The target is a DUF1482 family protein from Enterobacteriaceae.

Target sequence: MSDANSVLIGFVLLFSPCGKDACEWAPVTERVYATKQKCQQMADELRSRRPGYEFSCGEAWRRKED

Starting antibody Fv, each chain numbered sequentially from its first residue: VH: EVQLVESGGGVVQPGGSLRLSCAASGFTLSSHNMHWVRQAPGKGLEWVSVIYPKSDKTYYADSVKGRFSISRDDSKNSLYLQMNSLRTEDTALYYCAKESATVDYERDDVHVYLDVWGQGTTVTVSS VL: QSVLTQPPSASGTPGQRVTISCSGSSSNIGDDSVNWYQQLPGTAPKLLIYSDNKRPSGVPDRFSGSKSGTSASLAISGLQSEDEADYYCAAIDSNNRAVFGGGTKLTVL

Predicted structure:
């Protein structure tokens, strides 16, 4: 849940370089996808080309101005 | 330290079988794509096979498909290559290798490479 | 035949710059990254360059990689006698198969 001082601006494609080992998720791209659907489509494409790695879509939030 | 140690090589006659082993230490083998690569005497590197984590999906070079079988045993942190119907052209030094990955921000992509190799085990197929 | 084409040999004198070429296709080098492996005499291959132009820790910066279209190049500046080795370019093709060049034997004169 976002707080009142933040607005969702989109979705970031994330990558785990060592599967389910204790690796931090890292962005694959600087791009922020407008919808979860578009981000998930890209994640699915990468998963099919890179079997054995994990991909997901994280929410991107921006702080509201006063 | 990340290490790979191959074993199980030897001398066999054409039509024979061997099972190669690759013991991993310093990482969880079942979390990574793992490869076999071979090198015939005086020749270059030839990719043989890959196994993917979790799904156990496997791929083979056309030259070995139907004769070789890649597998792993998670409890022993080990990779295997079962080689059947061996031919003289299978004579080579066999390496196991670990795949790793890095991001490419410019292309919204992930690039892969073989970062750790074992020392290899020798297979000789001769009459 | 190797899917990736390298010259079978290269040579240079100490201190010189040598380049080793690698030609592929749109389905490997064109759509994916190029890696380079060094194999010193009697040893296993070692990762030298990954993701077209990146060096692992411990690889000197006199080794550099580049890629243009379906071709790649490994450059070695300040050539030293210990650089005498076999060099392989490699890629993953669109069918998730690793492919290697035929290798280039570098001789330091």
């Amino acid at each position: 849940m976002s707080d009142a001082n933040s607005v969702l601006i989109g979705f970031v494609l994330l990558f785990s370089p060592c599967g389910k080992d204790a690796c931090e998720w890292a962005p694959v791209t600087e791009r922020v996808y407008a919808t979860k659907q578009k981000c998930q489509q890209m994640a699915d494409e990468l998963r099919s080309r890179r079997p054995g790695y994990e991909f997901s879509c994280g929410e991107a939030w921006r702080r509201k101005e006063d | 330290e990340v290490q790979l140690v191959e074993s199980g090589g030897g001398v066999v006659q054409p039509g024979g079988s061997l099972r190669l082993s690759c013991a991993a230490s310093g990482f969880t083998l079942s979390s990574h794509n793992m490869h076999w690569v071979r090198q015939a005497p005086g020749k270059g590197l030839e990719w043989v096979s890959v196994i993917y984590p979790k799904s156990d999906k496997t791929y083979y070079a056309d030259s070995v498909k139907g004769r070789f079988s890649i597998s792993r045993d998670d409890s022993k942190n080990s990779l295997y290559l079962q080689m059947n119907s061996l031919r003289t052209e299978d004579t080579a030094l066999y390496y196991c290798a670990k795949e790793s990955a890095t991001v490419d921000y410019e292309r919204d992509d992930v690039h892969v490479y073989l970062d750790v190799w074992g020392q290899g085990t020798t297979v000789t197929v001769s009459s | 035949q190797s899917v990736l084409t390298q010259p079978p040999s290269a040579s240079g004198t100490p201190g010189q710059r040598v380049t080793i070429s690698c030609s592929g296709s749109s389905s490997n080098i064109g759509d994916d990254s190029v890696n380079w492996y060094q194999q010193l005499p009697g040893t296993a291959p070692k990762l030298l360059i990954y993701s077209d132009n990146k060096r692992p820790s411990g690889v000197p910066d006199r080794f550099s990689g580049s890629k243009s279209g379906t071709s790649a190049s490994l450059a070695i500046s300040g050539l030293q006698s210990e650089d005498e080795a076999d060099y392989y370019c490699a890629a993953i093709d669109s069918n998730n198969r690793a492919v290697f060049g035929g290798g280039t034997k570098l001789t330091v004169l």

Every structure and every binding outcome described here came from a structure prediction model; none was measured in the laboratory.

## Mutant 1: light N96D

The swap was N to D at position 96 of the light chain, in CDR-L3. It came out level with the template in the prediction, so the template stayed as it was. Light N96 had only grazed the target's R49 and P51, and D96 made no steady contact at all. With so little contact to begin with, the side chain probably had little to lose.

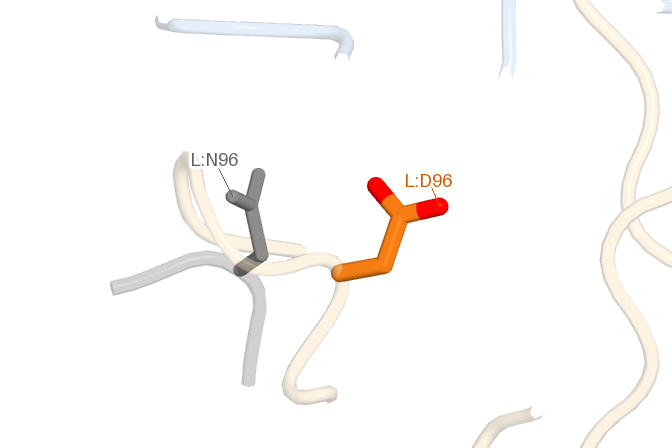
Light N96D, with the old side chain in gray (old binder laid onto the new pose) and the new one in orange; target residues would be blue, but none is close enough to be drawn. In every panel, a dashed line is a polar contact in that particular model; the text follows the consensus of the predictions, so the two can differ.

## Mutant 2: heavy V112D

This swap was V to D at position 112 of the heavy chain, in CDR-H3. It was predicted to impair binding, and the template was kept. Heavy V112 had packed against the target's Y53. D112 formed a salt bridge with the target's R50 instead, and neighboring heavy V110 also came to rest on R50. The new charge pairing apparently did not repay the loss of an apolar side chain beside an aromatic one.

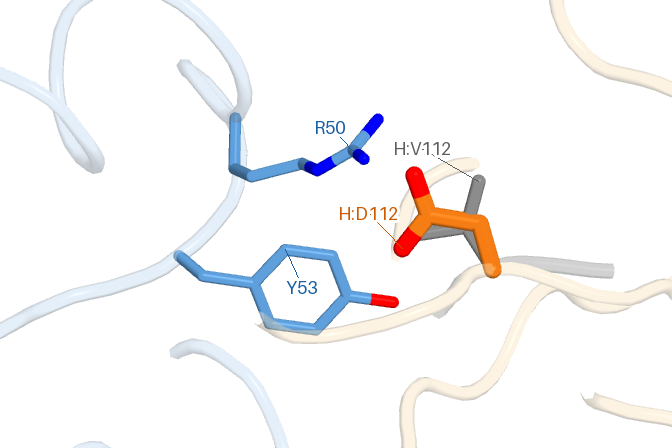
Heavy V112D, with the target's R50 and Y53.

## Mutant 3: heavy P53T and A101Y

Two heavy-chain swaps came together: P to T at position 53 in CDR-H2, and A to Y at position 101 in CDR-H3. The pair was predicted to improve binding and became the new template.

Heavy P53 had packed on the target's G52; T53 moved to C18, touching it and hydrogen-bonding to its backbone. Heavy A101 had met F15 and Y53, and Y101 kept both while adding P17. Nearby, heavy D109 gained contact with the target's L46, while heavy V110 lost V28. A larger aromatic side chain at 101 plausibly helped among these mostly apolar neighbors, but the two swaps were not tested apart.

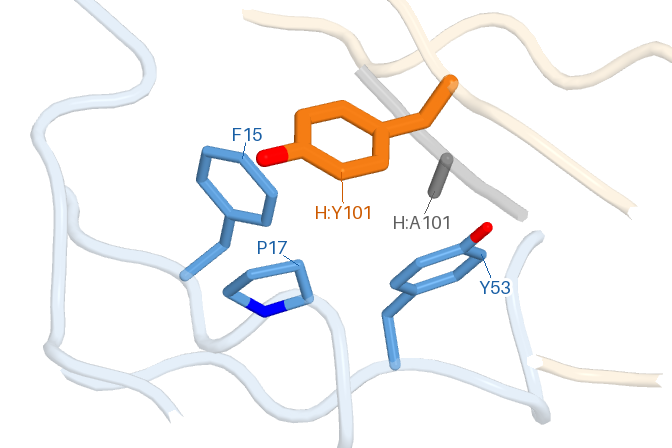
Heavy A101Y, with the target's F15, P17 and Y53.

## Mutant 4: heavy Y105K and V110N

Both swaps were in CDR-H3: Y to K at position 105 and V to N at position 110. Together they were predicted to weaken binding severely, and the template did not change.

In the template, heavy Y105 lay against the target's V28, T29 and E30. Heavy V110 packed on F15 and F55, and its backbone hydrogen-bonded to R50. The model could not place the mutant reliably, so there are no new contacts to compare. Putting polar N110 where V110 had met two phenylalanines is a likely part of the problem, though K105 may share the blame.

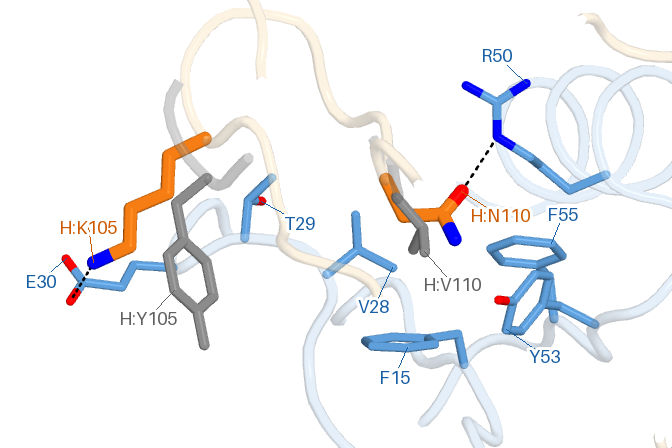
Heavy V110N and Y105K, with the target's F15, V28, T29, E30, R50, Y53 and F55.

## Mutant 5: heavy N33V, Y52W, D108Y and light D32Q

Four swaps were made: N to V at position 33, Y to W at 52 and D to Y at 108 in the heavy chain, and D to Q at position 32 in the light chain. This mutant came out behind in the prediction, leaving the template in place.

Heavy W52 kept Y52's contacts with the target's P51 and G52, and position 33 made only marginal contact before and after. The larger changes were elsewhere. Heavy D108 had bonded with T29, Y33 and the charged R31, whereas Y108 packed on M42. Light D32's salt bridge with R50 became a hydrogen bond from Q32, and heavy D109 lost L46. The contacts do not show which swap was responsible.

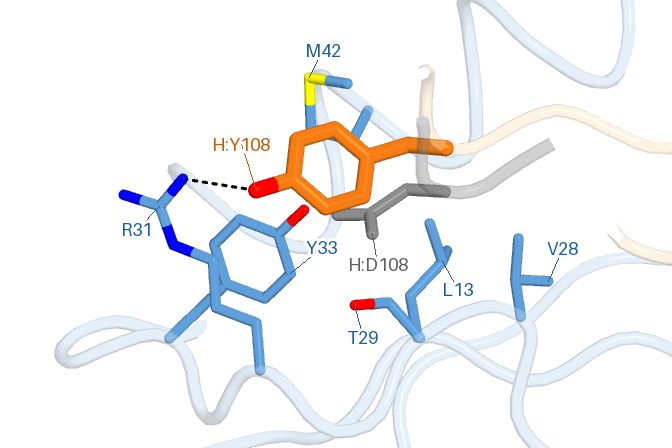
Heavy D108Y, with the target's L13, V28, T29, R31, Y33 and M42.

## Mutant 6: heavy N33G, Y52D, Y101H and light N96D

The heavy chain took N to G at position 33, Y to D at 52 and Y to H at 101; the light chain took N to D at 96. The set was predicted to impair binding, so none of it was carried forward.

Heavy H101 touched the same target residues as Y101: F15, P17 and Y53. Light D96 likewise kept P51. Heavy D52, however, held only G52, where Y52 had also covered P51, and heavy D109 again lost L46. Replacing an aromatic side chain with a small charged one at 52 may have contributed, but the swaps were not separated.

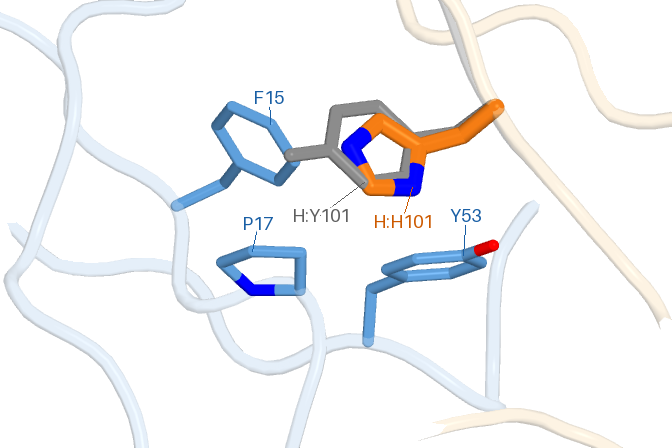
Heavy Y101H, with the target's F15, P17 and Y53.

## Mutant 7: heavy V110L

The single swap was V to L at position 110 of the heavy chain. It was predicted to strengthen binding and was carried into the template. Heavy V110 had packed on the target's F15 and F55. L110 kept both, added V28 and Y53, and preserved the backbone hydrogen bond to R50. The likely reason is size: leucine is also apolar, but larger, and so covers more of this greasy patch.

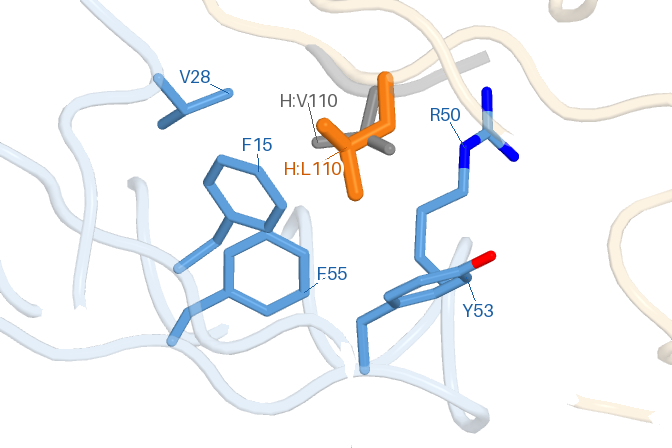
Heavy V110L, with the target's F15, V28, R50, Y53 and F55.

## Mutant 8: heavy D108L

Here D became L at position 108 of the heavy chain. Binding was predicted to weaken by a wide margin, and the template stood. Heavy D108 had hydrogen-bonded to the target's T29 and Y33 and formed a salt bridge with R31. L108 instead packed on L13, V28 and T29, with a backbone hydrogen bond to R49. Apolar leucine could not replace the lost charge pairing, but heavy Y105, D109 and L110 each lost a contact too, so the cause is uncertain.

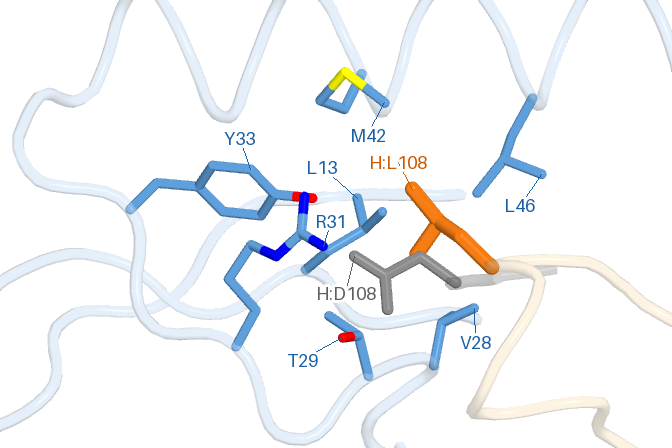
Heavy D108L, with the target's L13, V28, T29, R31, Y33, M42 and L46.

## Mutant 9: light S94G

The swap was S to G at position 94 of the light chain, in CDR-L3. The prediction put it level with the template, which was retained. Light S94 had made no steady contact; G94 merely brushed the target's S48, R49 and P51. Light D31 gained a backbone hydrogen bond to R50, with no visible benefit to the outcome.

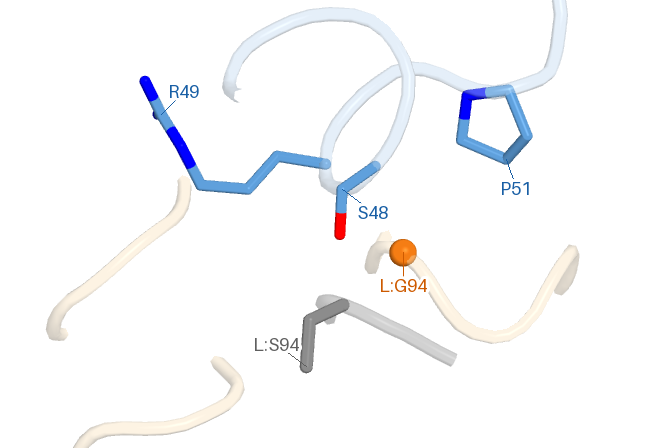
Light S94G, with the target's S48, R49 and P51.

## Mutant 10: light N95G

Next door, N became G at position 95 of the light chain. Predicted binding was again about the same, and the template was unchanged. Neither side chain made steady contact with the target, which probably explains the indifference. The backbone hydrogen bond from light D31 to R50 appeared here as well.

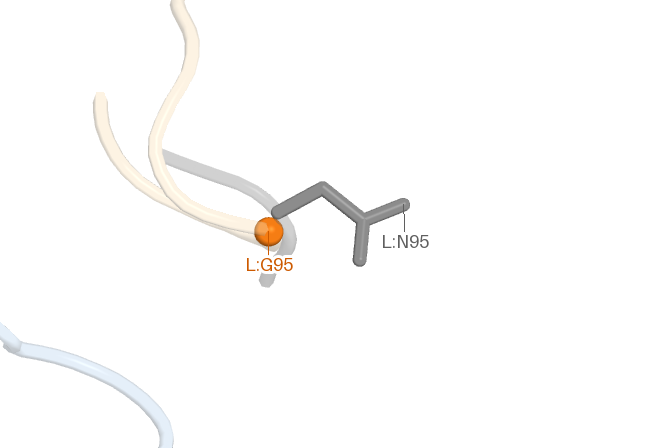
Light N95G, with no target residue close enough to be drawn.

## Mutant 11: heavy Y105I

This swap was Y to I at position 105 of the heavy chain. It came out behind in the prediction and was not adopted. Heavy Y105 had packed on the target's V28, T29 and E30; the smaller I105 kept only T29. Other contacts shifted too: heavy D108 lost its salt bridge with R31, heavy E99 lost its packing on Y53, and heavy V103 lost F15. The deficit therefore cannot be pinned on residue 105's own contacts.

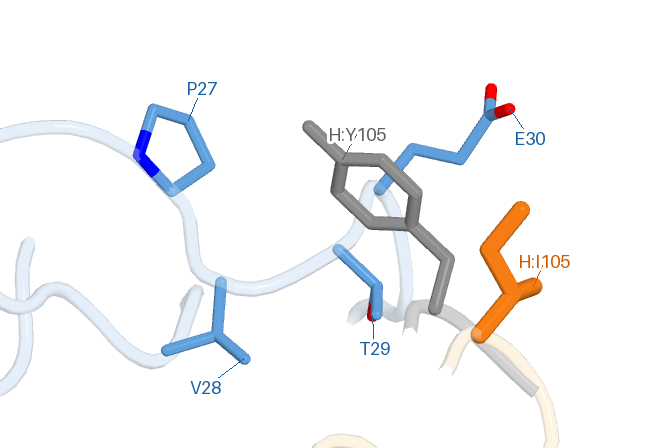
Heavy Y105I, with the target's P27, V28, T29 and E30.

## Mutant 12: heavy Y52S, K54N, D109Y and L110T

Four heavy-chain swaps were combined: Y to S at position 52, K to N at 54, D to Y at 109 and L to T at 110. Predicted binding was far weaker, and the template was kept.

The template residues had distinct roles. Heavy Y52 packed on the target's P51 and G52, K54 paired with oppositely charged E54, D109 bridged R49 and R50, and L110 covered F15, V28, Y53 and F55. The mutant had no dependable predicted placement. Loss of matched charges and apolar cover would fit the result, but no single swap can be blamed.

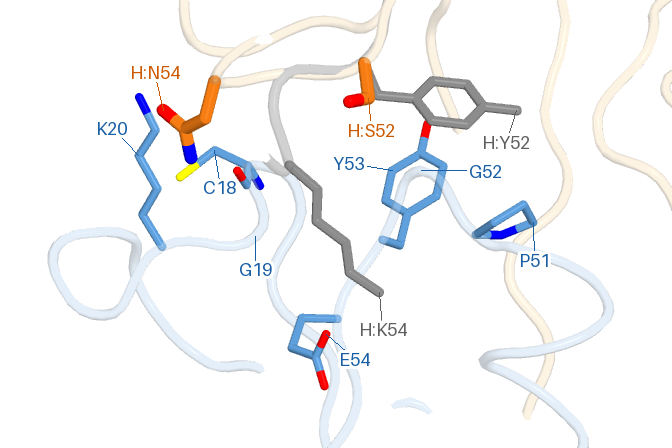
Heavy K54N and Y52S, laid onto the earlier design's pose, with the target's C18, G19, K20, P51, G52, Y53 and E54.

## Mutant 13: heavy V103P, Y105P, D108V and light N96G

The heavy chain took V to P at position 103, Y to P at 105 and D to V at 108; the light chain took N to G at 96. Together they were predicted to improve binding, and all four entered the template.

Heavy P103 kept the target's F15 and V28. Heavy P105 held T29, adding a backbone hydrogen bond to it. Heavy V108 gave up the salt bridge with R31 and packed on T29 and M42, while light G96 only skimmed P51. Elsewhere, heavy T53 now hydrogen-bonded to P17's backbone and light S94 packed on R49, but heavy D109 lost L46 and L110 lost V28. These mixed changes do not explain the gain or say which swap produced it.

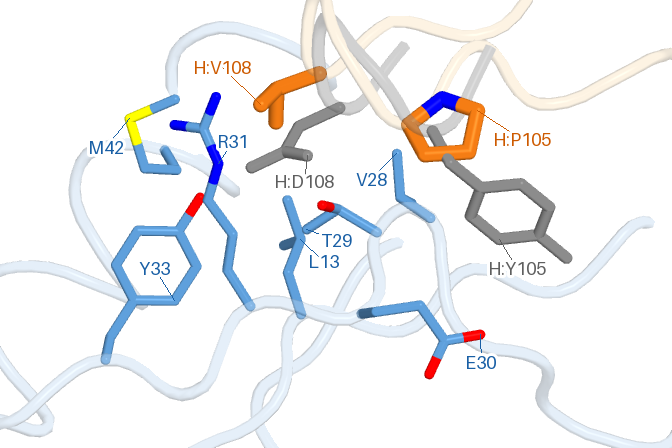
Heavy D108V and Y105P, with the target's L13, V28, T29, E30, R31, Y33 and M42.

## Mutant 14: light D32N and N95G

Two light-chain swaps were made: D to N at position 32 and N to G at 95. The pair came out even with the template in the prediction, so neither was kept. Light D32's salt bridge with the target's R50 became a hydrogen bond from N32, while position 95 barely met P51 either way. Heavy D109 also pairs with R50, which may be why losing the light-chain charge mattered little.

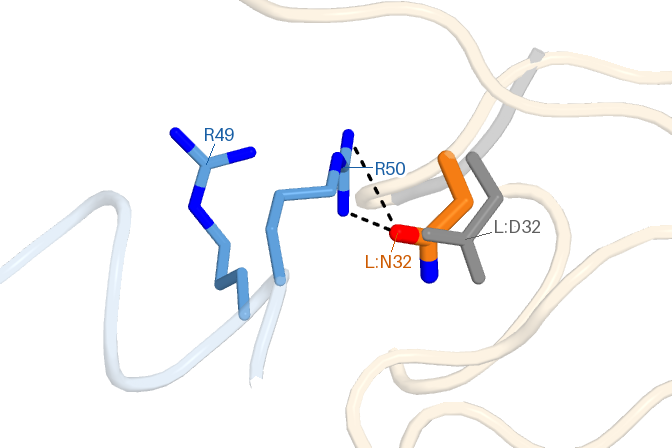
Light D32N, with the target's R49 and R50.

## Mutant 15: light S94G

S to G at light position 94 was tried on the newer template. Binding was predicted to be essentially unchanged, and S94 stayed. Its packing on the target's R49 gave way to faint contacts with S48, R49, R50 and P51. That small contact seems to have carried little weight.

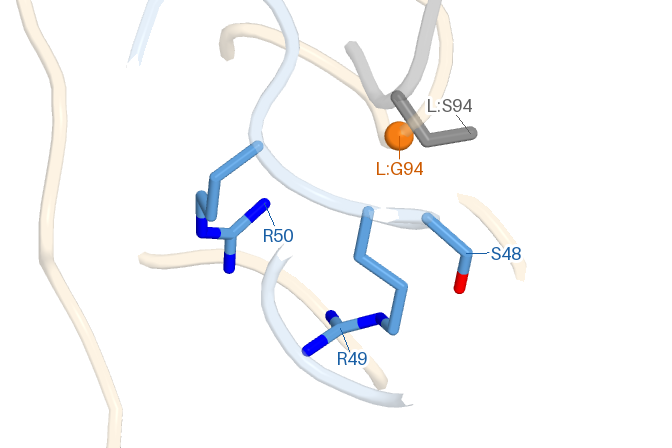
Light S94G, with the target's S48, R49 and R50.

## Mutant 16: light N95G

N to G at light position 95 was likewise tried alone on this template. The prediction showed no real difference, and N95 was retained. Both residues barely met the target's P51. Heavy T53 lost its hydrogen bond to P17's backbone, again without a clear effect on the outcome.

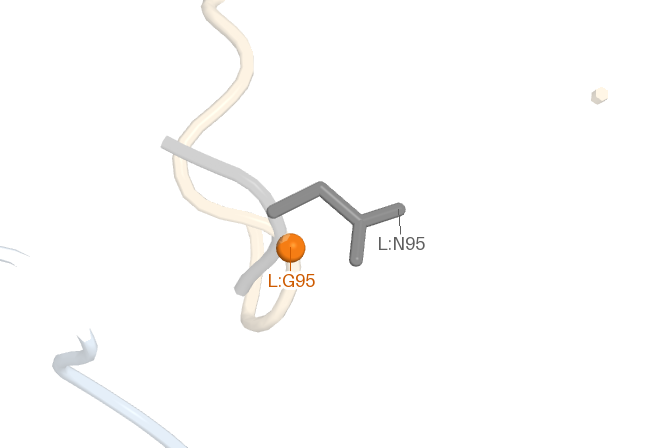
Light N95G, with no target residue close enough to be drawn.

## The final design

The best design was the template set by mutant 13. It carries heavy P53T, A101Y, V103P, Y105P, D108V and V110L, plus light N96G. It was predicted to bind far better than the starting antibody, with moderate confidence in the modeled interface.

Final design: VH: EVQLVESGGGVVQPGGSLRLSCAASGFTLSSHNMHWVRQAPGKGLEWVSVIYTKSDKTYYADSVKGRFSISRDDSKNSLYLQMNSLRTEDTALYYCAKESYTPDPERVDLHVYLDVWGQGTTVTVSS VL: QSVLTQPPSASGTPGQRVTISCSGSSSNIGDDSVNWYQQLPGTAPKLLIYSDNKRPSGVPDRFSGSKSGTSASLAISGLQSEDEADYYCAAIDSNGRAVFGGGTKLTVL

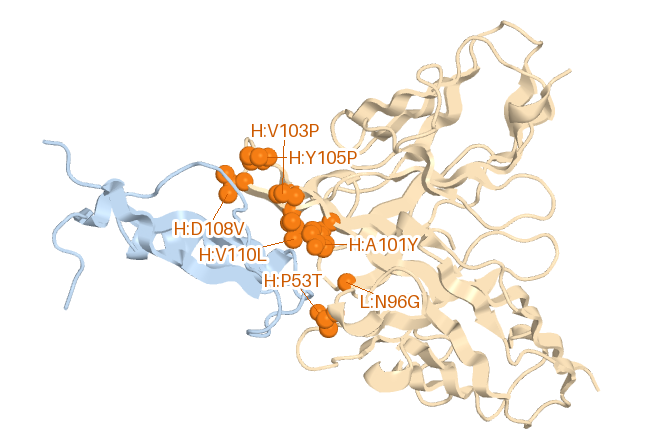
The whole final complex, with the target pale blue, the binder pale orange, and the side chains that differ from the start shown as orange spheres.

## What this target wants from a binder

The predictions favor a heavy-chain interface centered on CDR-H3. The clearest lesson is at heavy 110, where a large apolar side chain suits the target's F15, Y53 and F55: leucine alone beat valine, and both mutants with a polar residue there fared far worse. Heavy 112 should also stay apolar beside Y53, since aspartate lost ground despite gaining a salt bridge.

Other preferences are less certain because the swaps came in groups. An aromatic residue at heavy 101 fits F15, P17 and Y53, and threonine at heavy 53 reaches the loop at P17 and C18. Heavy 52 seems best left aromatic over P51 and G52. Matched charges look worth keeping: heavy K54 against E54, and heavy D109 against R49 and R50.

Heavy 105 and 108 call for caution. Isoleucine at 105 and leucine at 108 each did worse alone, yet proline and valine there belonged to a winning group, so neither tyrosine nor aspartate is strictly required. In the light chain, positions 94 and 95 tolerated glycine, and 96 tolerated aspartate when tested alone; changes there offer little predicted leverage. The main things to avoid are polar or charged side chains in the apolar patch around F15, Y53 and F55.